The target is a bacteriocin immunity protein from Loigolactobacillus, or possibly one domain of it. The site spans helices and a connecting loop in the latter half of the chain, together with the N-terminus.

Target sequence: MMTKQVKVQQLELLTKWALADPAINTDVELVTLLREIQVAAVKGQLFYDDRQQFQPLVSRYTRQHQMRTPTVLTKLLALVRTPRAWSGL

The starting design, a 90-residue minibinder: HSREEELRELREKFRIILKILRRIKKRLSEEDAEALEAIIEFFEDDMKEPEDPRELKRAMRSFFRQLMEIFPGDEDLVEIVRRLYRYFIA

Structures and outcomes here are all computed, so read every effect on binding as a prediction, never a measurement. Mutations are always in the binder, and each variant is compared with the reference, the best design so far. The first reference is the starting design, which the model cannot place reliably on the target.

Let's talk about isoleucine 70 to valine, in helix 3. Predicted binding stays about the same. Val70 rests against the target's Thr74, but there is no reliable earlier pose to compare it with. The mutation is not kept.

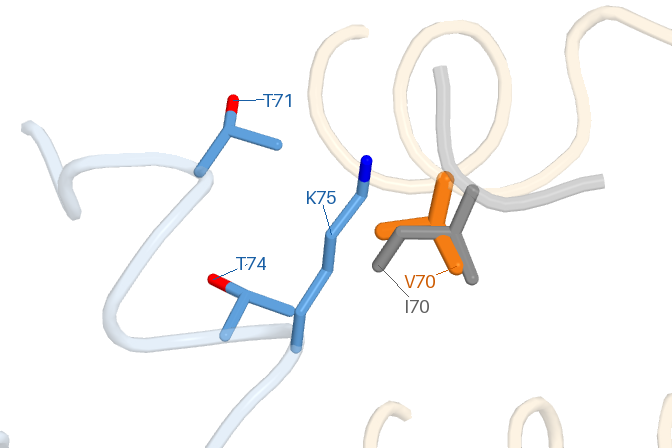
Isoleucine 70 to valine near the target's Thr71, Thr74 and Lys75, with the old side chain gray, the new one orange and target residues blue. Each close-up shows one of several predicted models, with close polar atoms joined by dashes; the text follows the consensus of the predictions, so the two can differ.

The next mutation is serine 62 to asparagine, in helix 3, and predicted binding improves. Asn62 lies against the target's Met67 and Arg68, hydrogen bonding to the backbone of Met67 and Thr69 and to the Thr69 side chain. Its amide reaches farther than a serine hydroxyl, which probably lets it anchor this loop. This variant becomes the reference.

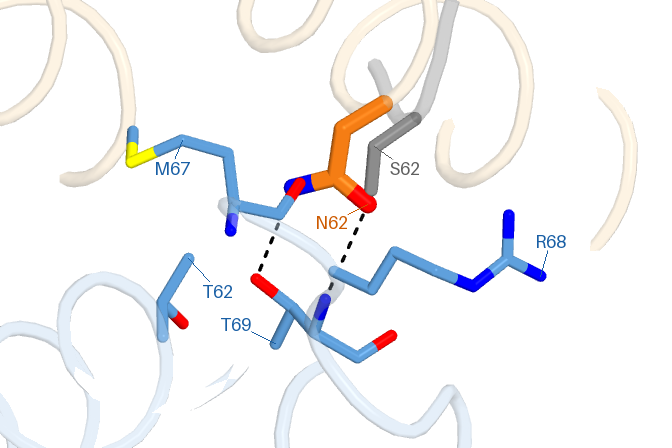
Serine 62 to asparagine, with the target's Thr62, Met67, Arg68 and Thr69.

With glutamate 30 to arginine, in helix 2, modelled affinity seems about the same. Glu30 only grazes the target's Met1, while Arg30 settles against it. Contact with a chain end may be worth little, and the reference stands.

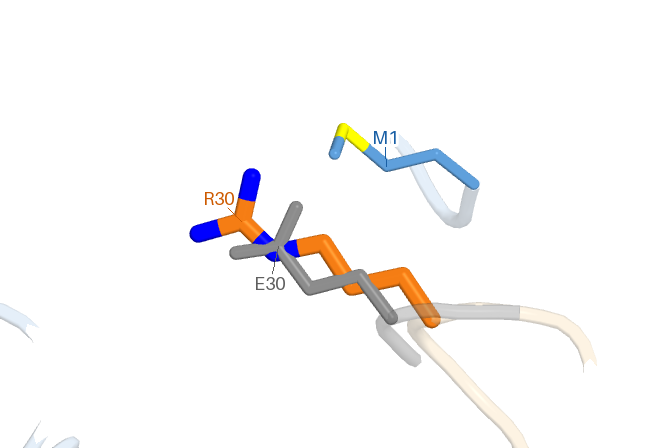
Glutamate 30 to arginine, with the target's Met1.

The model says glutamate 31 to aspartate, alanine 38 to valine and glutamate 49 to aspartate, all in helix 2, leave the interface about as strong. Asp31 keeps the hydrogen bond to the target's Met2 backbone and adds contact with Met1. Val38 adds the target's Leu77 to alanine's contacts with Ala78 and Arg81. Asp49 turns a contact with the target's Arg63 into a salt bridge. These additions bring no clear net gain, and none is kept.

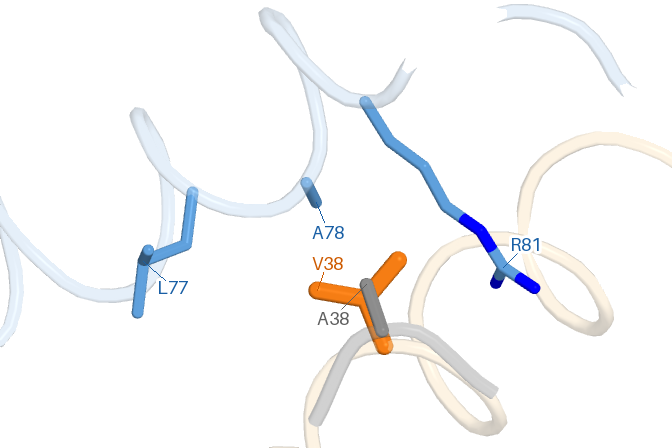
Alanine 38 to valine, with the target's Leu77, Ala78 and Arg81.

Consider glutamine 66 to aspartate, in helix 3. It hurts predicted binding badly. Gln66 hydrogen bonds to the target's Thr69 backbone and to Thr71 and Thr74, whereas the variant has no dependable pose. Aspartate is shorter and lacks the amide's hydrogen bond donor, so it probably cannot sustain that network. Gln66 stays.

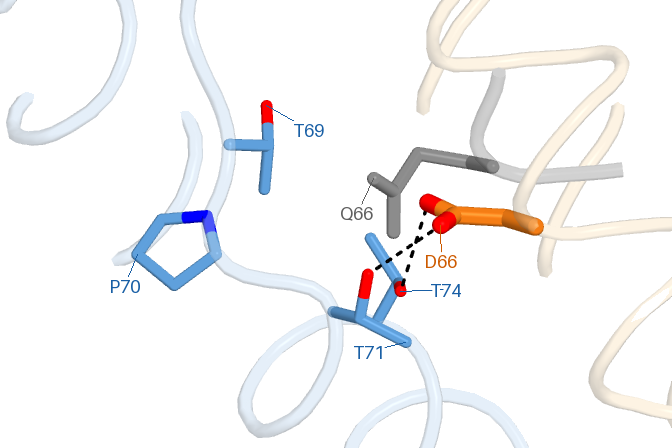
Glutamine 66 to aspartate, with the target's Thr69, Pro70, Thr71 and Thr74.

For phenylalanine 42 to isoleucine, in helix 2, with glutamine 66 to proline, the predicted call is much weaker binding. Phe42 normally nestles against the target's Gln55, Val58, Ser59 and Leu77, but the model cannot place this variant reliably. Proline removes the amide and may distort helix 3, though either mutation could contribute. Both are dropped.

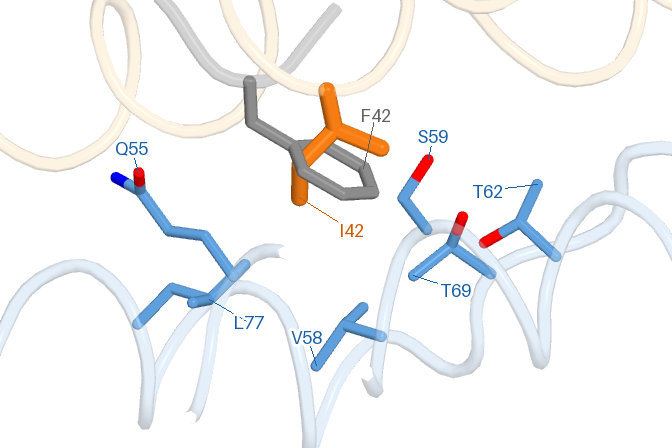
Phenylalanine 42 to isoleucine, with target residues including Gln55, Val58, Ser59 and Leu77.

With phenylalanine 42 to leucine and glutamine 66 to methionine, computed affinity appears lower. Again the pose is uncertain. Leucine lacks the broad ring, and methionine has roughly glutamine's length without its hydrogen bonding ability. Their effects cannot be separated, and the reference stands.

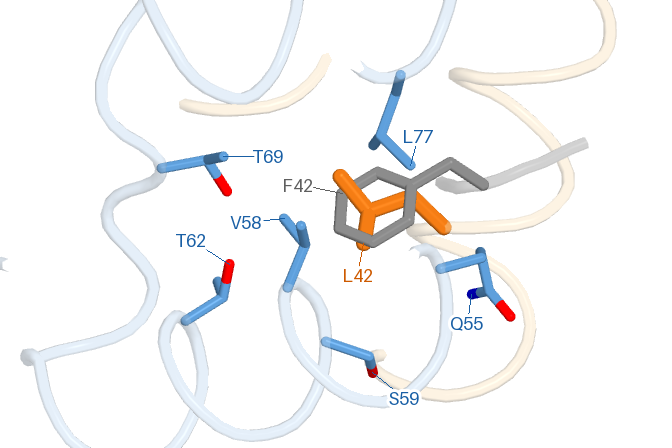
Phenylalanine 42 to leucine, with target residues including Gln55, Val58, Ser59 and Leu77.

According to the model, glutamate 31 to aspartate with arginine 65 to tyrosine, in helix 3, leaves binding about level. Asp31 again adds the target's Met1. Tyr65 removes a positive charge near the target's Arg68 but only brushes Thr71, and the binder's Glu69 loses its hydrogen bond to that threonine. Gains and losses may cancel, and neither mutation is kept.

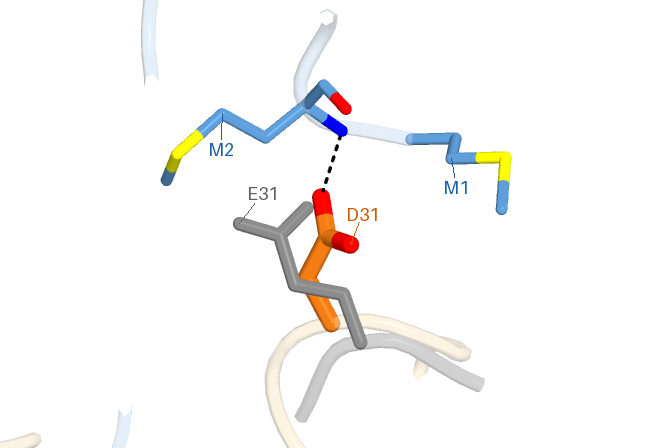
Glutamate 31 to aspartate, with the target's Met1 and Met2.

Take aspartate 45 to glutamate, in helix 2, with isoleucine 70 to valine. The pair helps predicted binding. Asp45 skims the target's Gln55, while Glu45 has no lasting contact. Val70 keeps the target's Thr74 but gives up Lys75. Elsewhere, the binder's Gln66 gains contact with the target's Thr69, and its Glu31 loses the bond to the target's Met2 backbone. These contacts do not readily explain the gain. Both mutations enter the reference.

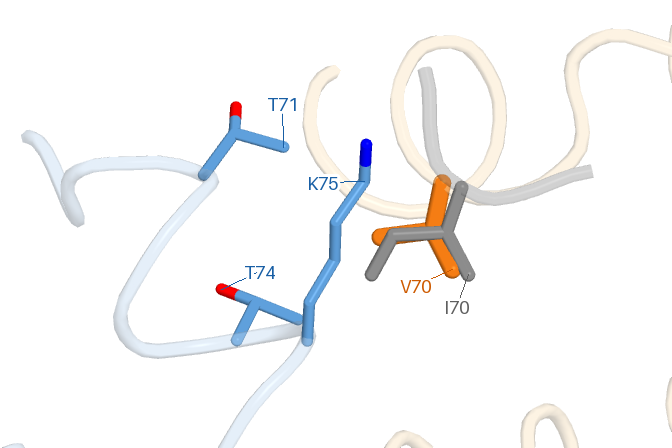
Isoleucine 70 to valine, with the target's Thr71, Thr74 and Lys75.

For glutamate 30 to leucine with alanine 59 to glutamine, in helix 3, the predicted call is roughly unchanged binding. Leu30 loses the faint contact with the target's Met1, while Gln59 leans on the target's Met67, which alanine hardly reaches. The binder's Asn62 gains a hydrogen bond to the Met67 backbone, but its Glu37 loses contact with the target's Arg81. The reference stands.

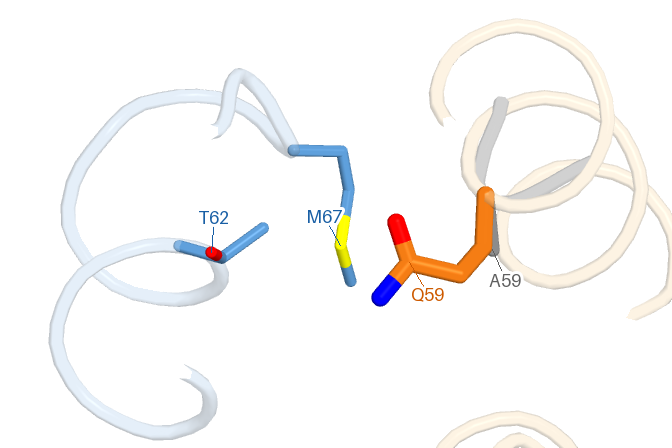
Alanine 59 to glutamine, with the target's Thr62 and Met67.

With glutamate 37 to tryptophan and phenylalanine 42 to tyrosine in helix 2, plus glutamate 69 to serine in helix 3, modelled affinity looks far lower. Trp37 still touches the target's Arg81 but forfeits a salt bridge with Arg84. Tyr42 loses the target's Ser59, while Ser69 preserves the hydrogen bond to its Thr71. The binder's Gln66 loses its own bond to Thr71, and its Glu49 leaves the target's Arg63. No single mutation can be blamed, and all are dropped.

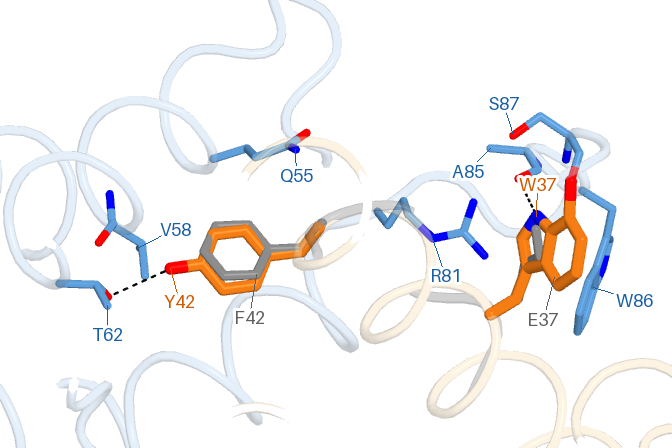
Phenylalanine 42 to tyrosine and glutamate 37 to tryptophan, with target residues including Gln55, Val58, Arg81 and Trp86.

The model says alanine 59 to leucine strengthens the interface. Leu59 sits against the target's Met67, the binder's Asn62 gains a bond to that residue's backbone, and its Asp46 gains contact with the target's Ser59. Glutamine also reached Met67, in a paired variant with no net gain, so a nonpolar side chain may suit the methionine better. Leu59 joins the reference.

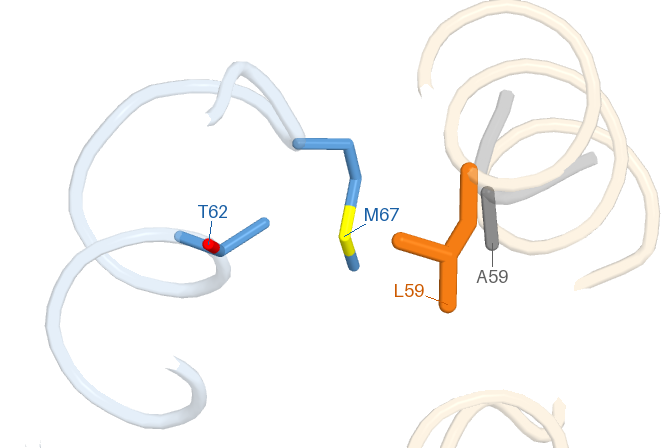
Alanine 59 to leucine, with the target's Thr62 and Met67.

Now consider phenylalanine 42 to isoleucine alone. It hurts predicted binding. Ile42 retains the target's Gln55 and Leu77 but loses Val58 and Ser59. The binder's Asp46 also loses a salt bridge with the target's Arg63, although its Glu30 gains contact with the target's Met1. The smaller, branched side chain probably underfills the ring's space. Phe42 stays.

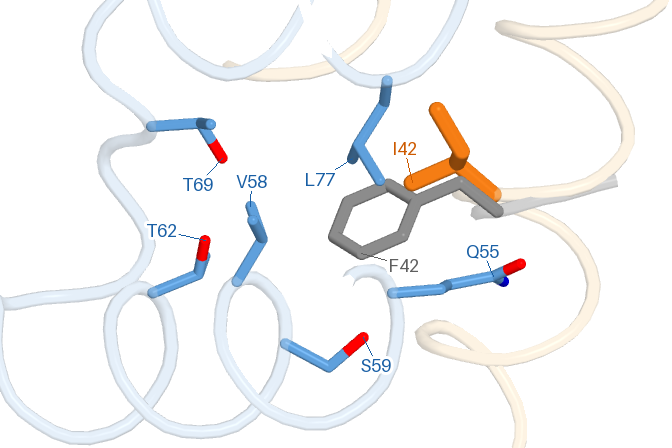
Phenylalanine 42 to isoleucine, with target residues including Gln55, Val58, Ser59 and Leu77.

For glutamate 49 to lysine with glutamate 55 to asparagine, in helix 3, the predicted call is improved binding. Glu49 scarcely meets the target's Arg63, while Lys49 hydrogen bonds to the target's Ser59 despite bringing a like charge near that arginine. Asn55 touches the target's Met67 as glutamate did. The new bond or the removal of charge beside the methionine may help, but neither is isolated. Both mutations are carried forward.

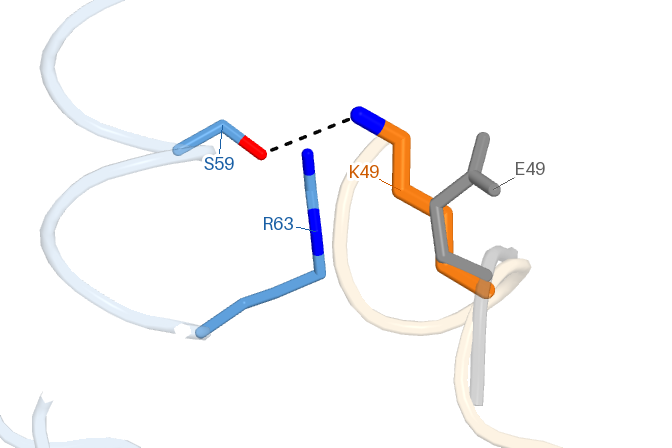
Glutamate 49 to lysine, with the target's Ser59 and Arg63.

With phenylalanine 42 to histidine, glutamine 66 to histidine and valine 70 to asparagine, computed affinity appears far lower. No trustworthy pose remains. The variant makes two nonpolar contact residues polar and replaces the amide that bonds to the target's threonines, any of which could matter. The reference stands.

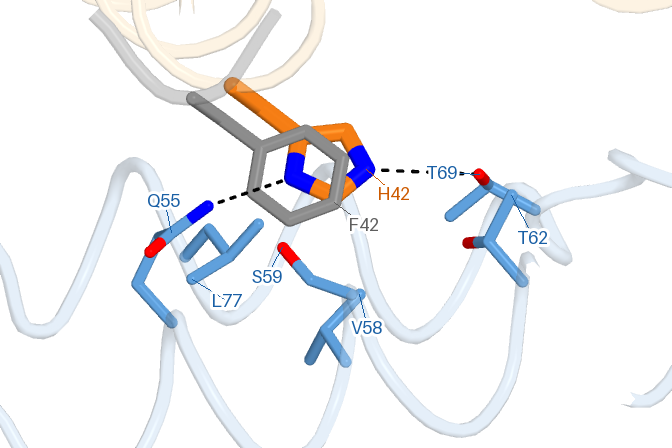
Phenylalanine 42 to histidine, with target residues including Gln55, Val58, Ser59 and Leu77.

The model says glutamate 31 to aspartate and aspartate 46 to asparagine in helix 2, with arginine 58 to leucine in helix 3, strengthen the interface. Asp31 adds the target's Met1 and restores the bond to its Met2 backbone. Asn46 keeps the hydrogen bond to the target's Ser59, and Leu58 takes over arginine's contact with the target's Met67. A more nonpolar setting for Met67 is a plausible benefit, though credit cannot be assigned. All three are kept.

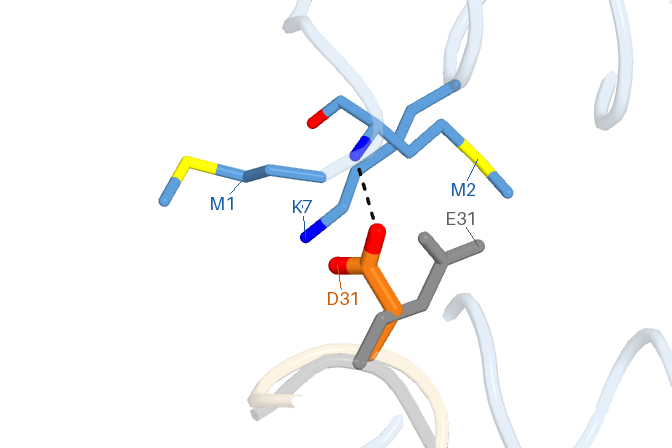
Glutamate 31 to aspartate, with the target's Met1, Met2 and Lys7.

This last variant is the best overall, predicted to bind far better than the start and with a confidently modelled interface.

Final sequence: HSREEELRELREKFRIILKILRRIKKRLSEDDAEALEAIIEFFEENMKKPEDPRNLKLLMRNFFRQLMEVFPGDEDLVEIVRRLYRYFIA

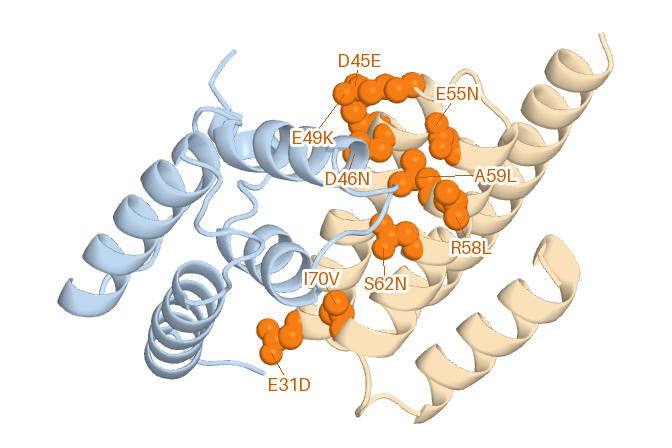
The final complex, with the target pale blue, the binder pale orange and side chains that differ from the start as orange spheres.

The predictions favor a binder that holds the target's loop with amides: Asn62 for its Met67 and Thr69, and Gln66 for its Thr69, Thr71 and Thr74. They also favor phenylalanine at binder position 42, against the target's Gln55, Val58, Ser59 and Leu77, and nonpolar cover for the target's Met67 from Leu59 and perhaps Leu58. Less firmly established support comes from the binder's Asn46 at the target's Ser59, Glu41 at Arg81, Val70 at Thr74 and Asp31 at the N-terminus.

The predictions argue against shortening binder position 66 to an acid or shrinking position 42 to isoleucine. Every variant that replaces Gln66 or Phe42 fares worse, though most carry other mutations too. Extra contact with the target's Met1, or an added salt bridge to its Arg63, is not enough to ensure a predicted gain.